# Minibinder edits against a CBS domain-containing protein

The target was a CBS domain-containing protein from Pseudomonadota.

Target sequence: MIVEDILPCAIERLALIEAGAPVRDAAALMSKPHTDLIVVCNHGDMVGVLTKTDIVGQIGGCTGAGCTARVDSIMTRNVTYCRTHETLLDVCSVMRERGLQRVPILDEAHRPLGITYAREALQALLSESENQDELLRDYMSGVGYREAERSDHRQFWLFTDGYMRRHEY

Starting binder sequence: SLYKDIKELFDKMKEEGIEINKETMKENPEEFFEIAEKNGSKASVKKALKYLIMFPELFADDEDDILELIKN

Computed backbone of the complex, before any changes:
């Protein structure tokens, strides 16, 4: 499975704001249910992201004139993101490594397409496991000895398998 | 269904004295796979267990959170 396979869900998660907008506008967007990450754009391109923590930190420091600071003054600029052709396993591995629950999805022009939520990516991988059972059964009836080899490799591997080796890169 | 099969496997694990949460999946994943093998679990169940053990930080802390992931 690849990021494109969850894109309909991920599009619904997308929240956008202009880089020059005031922080109060970002706060208003965050008041919507299930809005946990806002993508900050300049001329359609992602330039950063905002979390509730970023907005609360700014508002907590305001001294009376209201919060008119620009979102680009408080946004996170070094953003982990993914592309539609990446595998969900690789994206989940990066999110685990970096402690992230949400990452934006960008196209080749750095334009935001959606937000990948770790729970939804994992749900998709688990759903793929159920479908793979049918395909694996058909495959196994043609090549009975491969299951025995796979079982031996799997029992030893759990912590040193090729997936974990790829993750260590 | 995968949900029913996983829930049945988790019930078997609890009978063996294994708690099902992010901590136990990180510390002793081999017990989870051993019981899945003894139970004769389907390949889909074993593969799902693999993903749950690979990404314990991506779900909350307990069995109910894990089952919610599988539900839909």

All structures were predicted, and every binding outcome was computed from their interfaces rather than measured.

## Helix 4 and the binder's N-terminus

Round 1 combined p.Leu2Val in helix 1 with p.Leu52Pro in helix 4. Binder Leu2 had rested against target Glu130, and binder Leu52 against target Leu126. When both edits were introduced, predicted binding weakened greatly. The variant could not be placed reliably on the target. Proline probably disrupted helix 4, although the shorter side chain at position 2 may also have mattered.

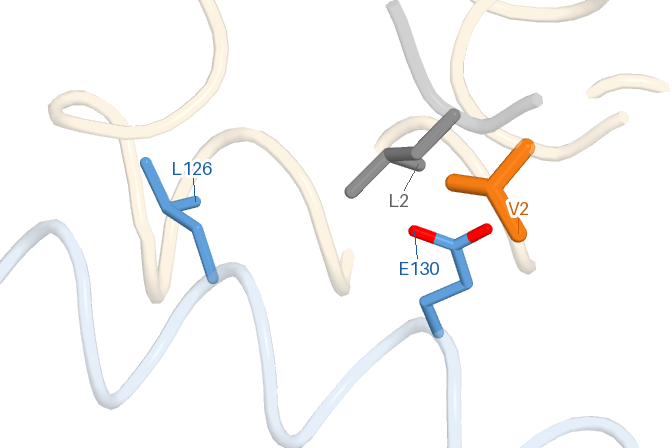
The p.Leu2Val edit overlaid on the earlier pose, with the old side chain gray, the new one orange, and target Leu126 and Glu130 blue. Dashes in these pictures mark polar contacts in a single prediction; the text follows the consensus of the predictions, so the two can differ.

Round 2 paired p.Phe33Tyr in helix 3 with p.Met54Ala in helix 4. Binder Phe33 had no consistent target contact, while Met54 made a backbone hydrogen bond to target Arg96. Taken together, the edits appeared roughly neutral for predicted binding and were not kept. Ala54 retained the bond, suggesting that it did not require methionine's side chain. The binder shifted, parting its Glu57 from target Arg96 and bringing its Lys42 near the like-charged target Arg137.

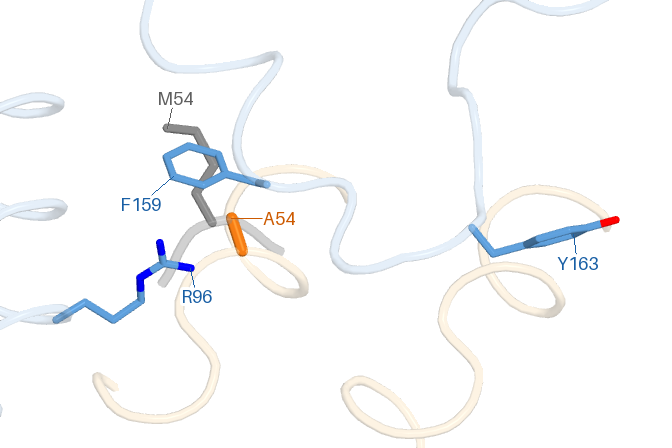
The p.Met54Ala edit with target Arg96, Phe159 and Tyr163.

Round 3 changed the same hydrogen-bonding methionine with p.Met54Ser and added p.Pro29Ala, at a helix 3 position without a regular target partner. Given these edits, expected binding was greatly diminished, and no dependable pose emerged. Serine favors helices less than methionine or alanine does, and Pro29 may have shaped the fold, so either edit could have been responsible.

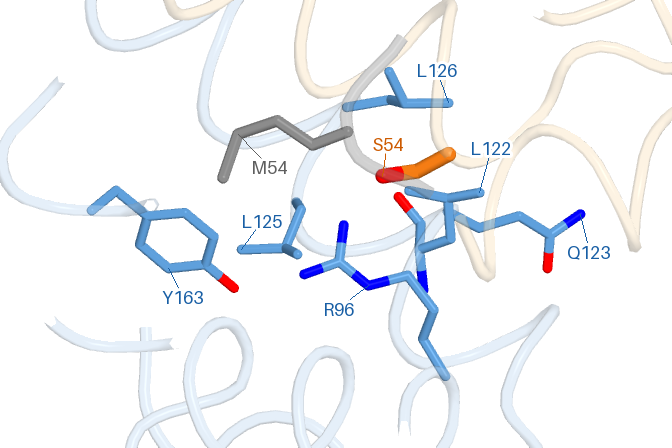
The p.Met54Ser edit overlaid on the earlier pose, with target residues including Arg96, Leu122 and Leu126.

Round 4 tested p.Leu52Arg, replacing the helix 4 leucine that touched target Leu126. With arginine introduced, binding was predicted to weaken sharply. The binder's placement became uncertain, probably because a charged group was a poor partner for the target's nonpolar leucine.

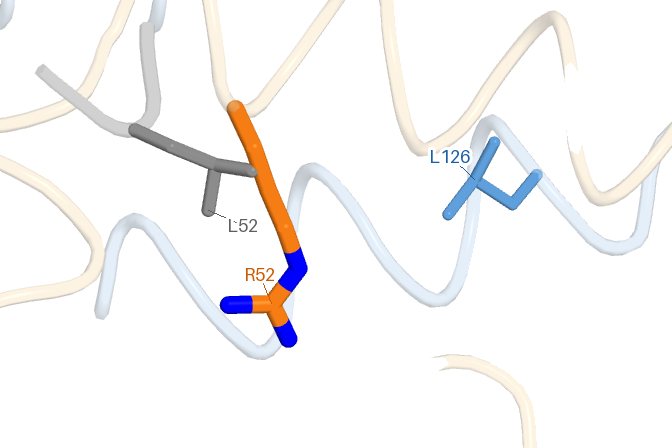
The p.Leu52Arg edit with target Leu126.

Round 5 combined p.Ser1Phe and p.Ser44Lys. The binder's N-terminal Ser1 had grazed target Glu130, and its Ser44, in helix 4, had a backbone hydrogen bond to target Asp133. As a pair, the edits appeared to strongly disfavor modelled binding. There was no trustworthy pose to inspect, but either larger side chain might have crowded this edge of the interface. The starting design remained the current lead.

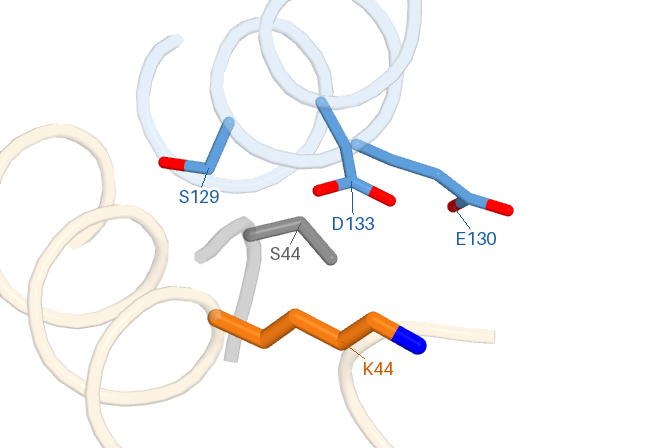
The p.Ser44Lys edit overlaid on the earlier pose, with target Ser129, Glu130 and Asp133.

## Helix 5 and the central aromatic residues

Round 6 made p.Glu23Lys in helix 2 and p.Ile70Leu in helix 5. Binder Glu23 had no lasting target contact, and Ile70 only brushed target Leu126. Given both edits, expected binding improved, and the variant became the current lead. In an adjusted pose, Leu70 packed against target Leu126, while Lys23 remained unengaged. Leucine's different branching plausibly gave a closer fit, though an effect of the charge reversal could not be excluded.

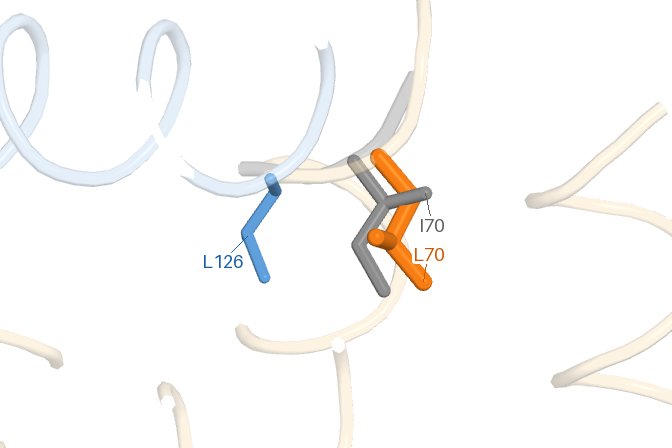
The p.Ile70Leu edit with target Leu126.

Round 7 paired p.Glu34Tyr in helix 3 with p.Tyr51His in helix 4. Binder Glu34 lacked a stable target partner, whereas Tyr51 lay against target Leu89, Leu125 and Ser129. When the pair was introduced, predicted binding weakened. The new contacts could not be assigned with confidence. The smaller, more polar histidine may have covered the target leucines less well, but it was not tested alone.

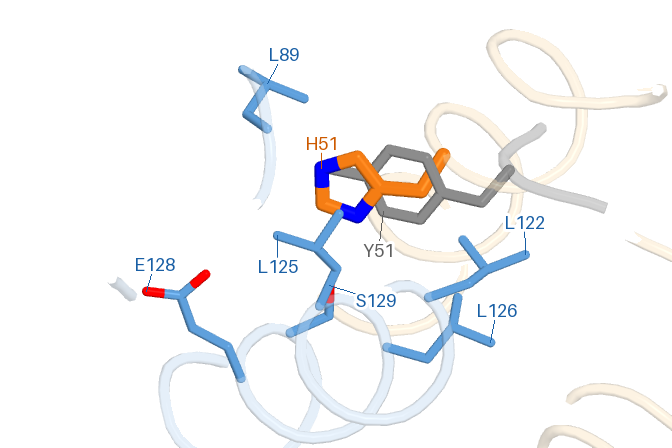
The p.Tyr51His edit with target residues including Leu89, Leu125 and Ser129.

Round 8 made p.Phe55Thr in the loop after helix 4. Binder Phe55 had nestled among target Leu89, Cys92, Ser93, Arg96 and Leu122. Taken on its own, the edit appeared to heavily disfavor predicted binding. No convincing bound arrangement remained, likely because a short, polar threonine could not fill the largely nonpolar space left by the ring.

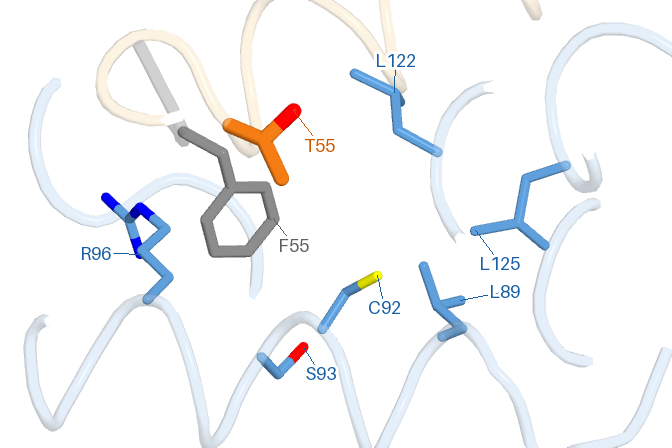
The p.Phe55Thr edit with target residues including Leu89, Cys92, Arg96 and Leu122.

Round 9 combined p.Lys50Ile in helix 4 with p.Leu69Gln in helix 5. Binder Lys50 had no persistent target contact, while Leu69 sat against target Arg119, Gln123 and Leu126. Given this pair, expected binding was much diminished, and the pose was unresolved. A polar amide at a packing position seemed the likelier cause, though the two effects were not separated.

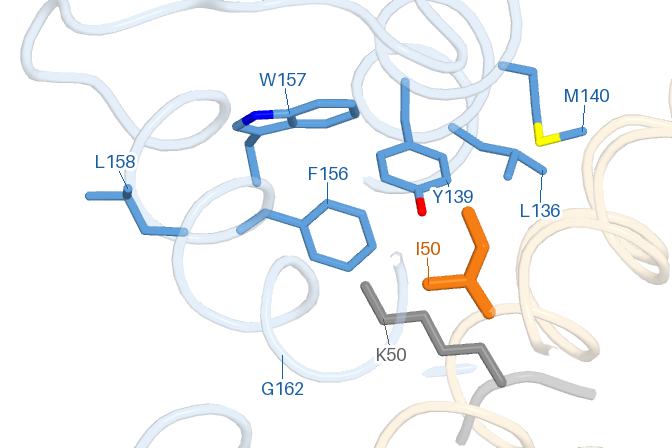
The p.Lys50Ile edit with target residues including Leu136, Tyr139, Met140 and Trp157.

Round 10 replaced that packing leucine with p.Leu69Gln again, now alongside p.Glu30Asp at a helix 3 position that did not steadily touch the target. Once these were introduced, predicted binding fell steeply, again without a reliable pose. Similar losses with different companion edits pointed toward a need for a nonpolar residue at position 69, without proving it. The round 6 design remained the current lead.

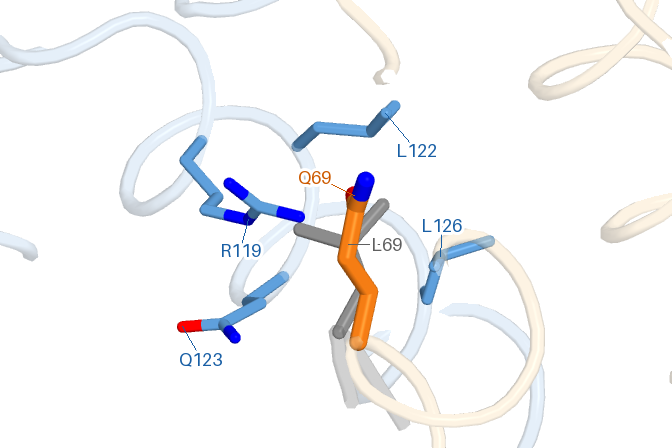
The p.Leu69Gln edit with target Arg119, Leu122, Gln123 and Leu126.

Round 11 tested p.Asp65Ile in helix 5, where binder Asp65 formed a salt bridge with target Arg119. By itself, the edit appeared to disfavor computed binding and was dropped. Ile65 found no steady partner, and as the binder moved, its Phe55 lost target Leu122 and its Leu69 lost target Leu126. The charge pair may therefore have helped hold the nonpolar contacts in register.

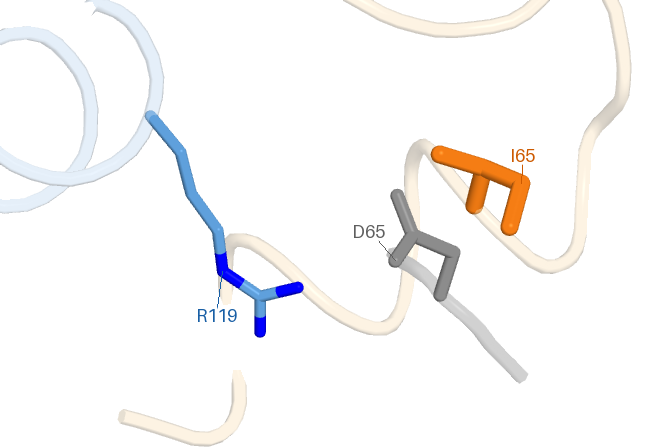
The p.Asp65Ile edit with target Arg119.

## The loop after helix 4 and the surrounding helices

Round 12 made p.Leu58Met, at a binder loop position that touched target Cys92, Met95 and Ala118. Given this edit, expected binding was greatly improved, and the variant became the current lead. Met58 kept target Cys92 and Ala118 and exchanged Met95 for Leu122. Its longer, flexible side chain probably fitted this nonpolar patch better. The gain came despite a shift that separated binder Ser44 from target Glu130 and binder Glu57 from target Arg96.

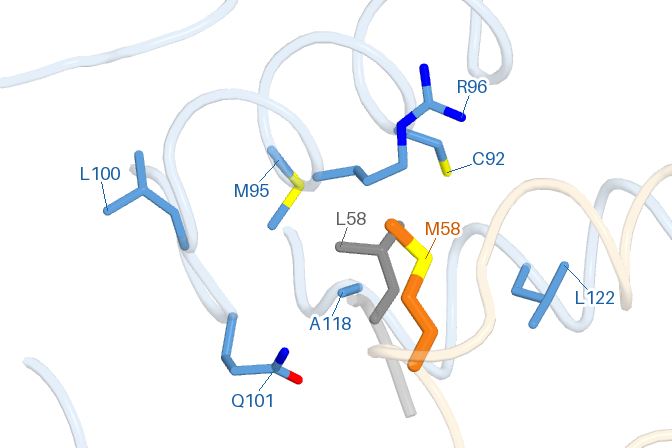
The p.Leu58Met edit with target residues including Cys92, Met95, Ala118 and Leu122.

Round 13 paired p.Ser1Pro with p.Lys50His. Binder Ser1 and Lys50 had made only glancing contact with target Glu130 and Phe159, respectively. When both edits were introduced, modelled binding weakened greatly. The pose changed, and neither new residue held a consistent target contact. Losing such faint contacts did not explain so large a drop.

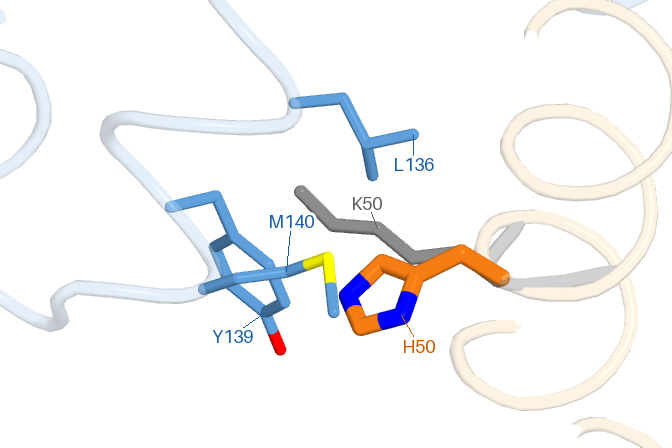
The p.Lys50His edit with the old binder overlaid on the new pose, beside target Leu136, Tyr139 and Met140.

Round 14 combined p.Phe33Lys and p.Lys47Glu. In the current lead, Phe33 leaned on target Phe156, while Lys47 in helix 4 touched target Ser129 and hydrogen-bonded to target Gln132. Taken together, the edits appeared to strongly disfavor predicted binding, and the binder had no well-defined placement. Removing the aromatic ring, reversing the charge at position 47, or both could have been the cause.

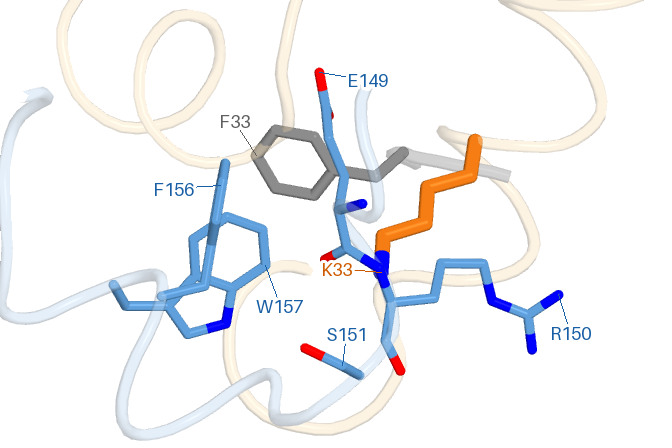
The p.Phe33Lys edit overlaid on the earlier pose, with target residues including Phe156 and Trp157.

Round 15 made p.Glu34Arg and p.Tyr51Arg. Binder Glu34 still had no regular target partner, and Tyr51 now covered target Leu89, Leu125 and Leu126. Given the two arginines, expected binding was diminished, so the round 12 design stayed the current lead. In a shifted pose, Arg34 remained unengaged, and Arg51 kept target Leu89 and Leu126 but lost Leu125. Arginine's aliphatic stem may have only partly replaced the ring, although, as in round 7, the edit at position 34 clouded the comparison.

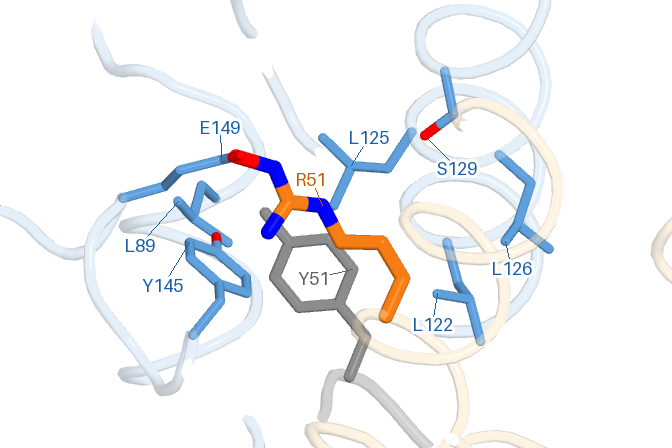
The p.Tyr51Arg edit with target residues including Leu89, Leu125 and Leu126.

Round 16 paired p.Lys4Glu in helix 1 with p.Met58Phe. Binder Lys4 had no sustained target contact, and Met58 lay against target Cys92, Ala118 and Leu122. When the pair was introduced, predicted binding improved, and both edits entered the current lead. The binder resettled, with Phe58 keeping those contacts and adding target Met95 and Arg96, while Glu4 gained no steady partner. The broad ring probably filled the patch more completely, although its contribution was not isolated.

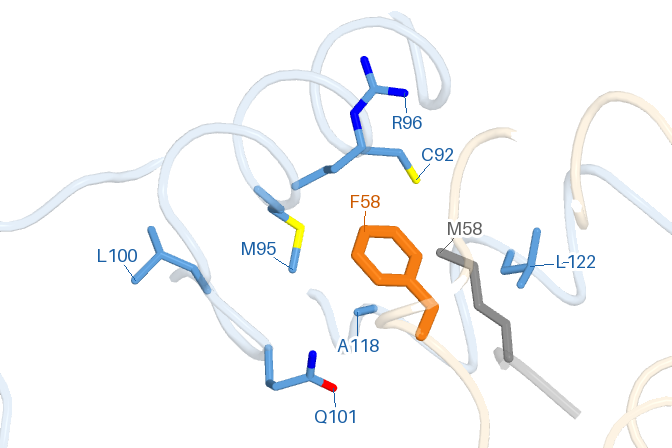
The p.Met58Phe edit with target residues including Cys92, Met95, Arg96, Ala118 and Leu122.

Round 17 combined p.Glu57Arg in the loop with p.Asp65Thr. Binder Glu57 had a backbone hydrogen bond to target Gln101, and binder Asp65 had its salt bridge to target Arg119. Taken as a pair, the edits appeared to strongly disfavor computed binding and were discarded. In the altered pose, Arg57 kept the backbone bond, but Thr65 had no stable contact. Losing the salt bridge likely hurt, as in round 11, and added positive charge near the target's arginines may have deepened the loss.

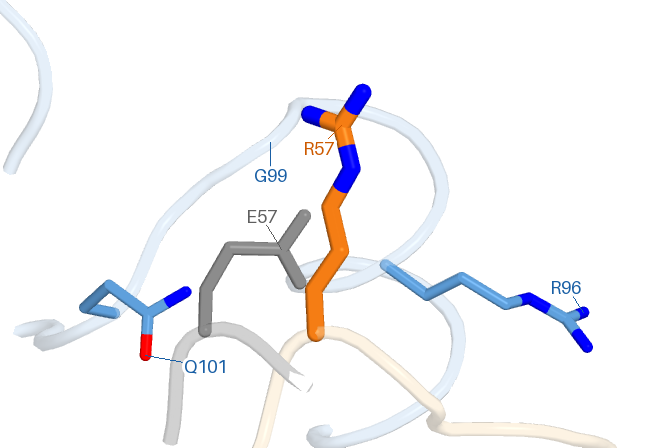
The p.Glu57Arg edit with target Arg96, Gly99 and Gln101.

## The whole interface

The round 16 design was the best overall, carrying p.Lys4Glu, p.Glu23Lys, p.Leu58Phe (by way of methionine) and p.Ile70Leu. Its interface was modelled with confidence, and its predicted binding was far better than that of the starting design.

Final binder sequence: SLYEDIKELFDKMKEEGIEINKKTMKENPEEFFEIAEKNGSKASVKKALKYLIMFPEFFADDEDDILELLKN

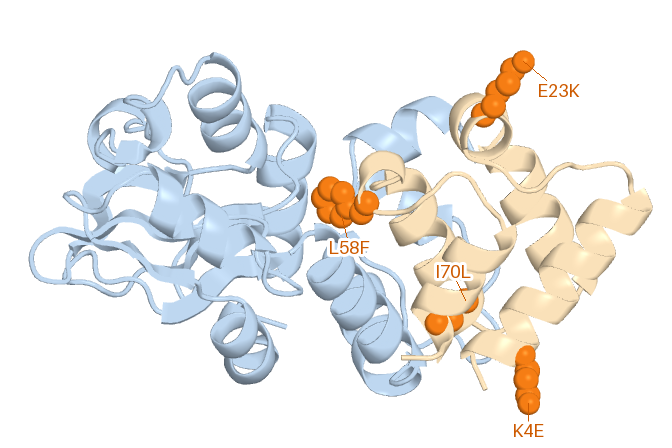
The final complex, with the target pale blue, the binder pale orange, and side chains that differ from the start shown as orange spheres.

The predictions favored a binder that covered the nonpolar surface formed by target Leu89, Cys92, Met95, Ala118, Leu122, Leu125 and Leu126. On the binder, that meant a large hydrophobic residue at position 58, where methionine outdid leucine and phenylalanine did better still in a paired edit. It also meant an aromatic ring at 55 and leucine at 52. Paired edits gave less direct support to tyrosine at 51 and leucines at 69 and 70.

Around that core, the predictions favored an acidic residue at binder position 65, facing target Arg119, and, more tentatively, keeping binder Phe33 and Lys47. Binder positions 54 and 57 made backbone hydrogen bonds to target Arg96 and Gln101 that could survive a change of side chain. The changes to avoid, by these predictions, were charged or small polar residues in the nonpolar core, loss of the salt bridge and, probably, proline within helix 4.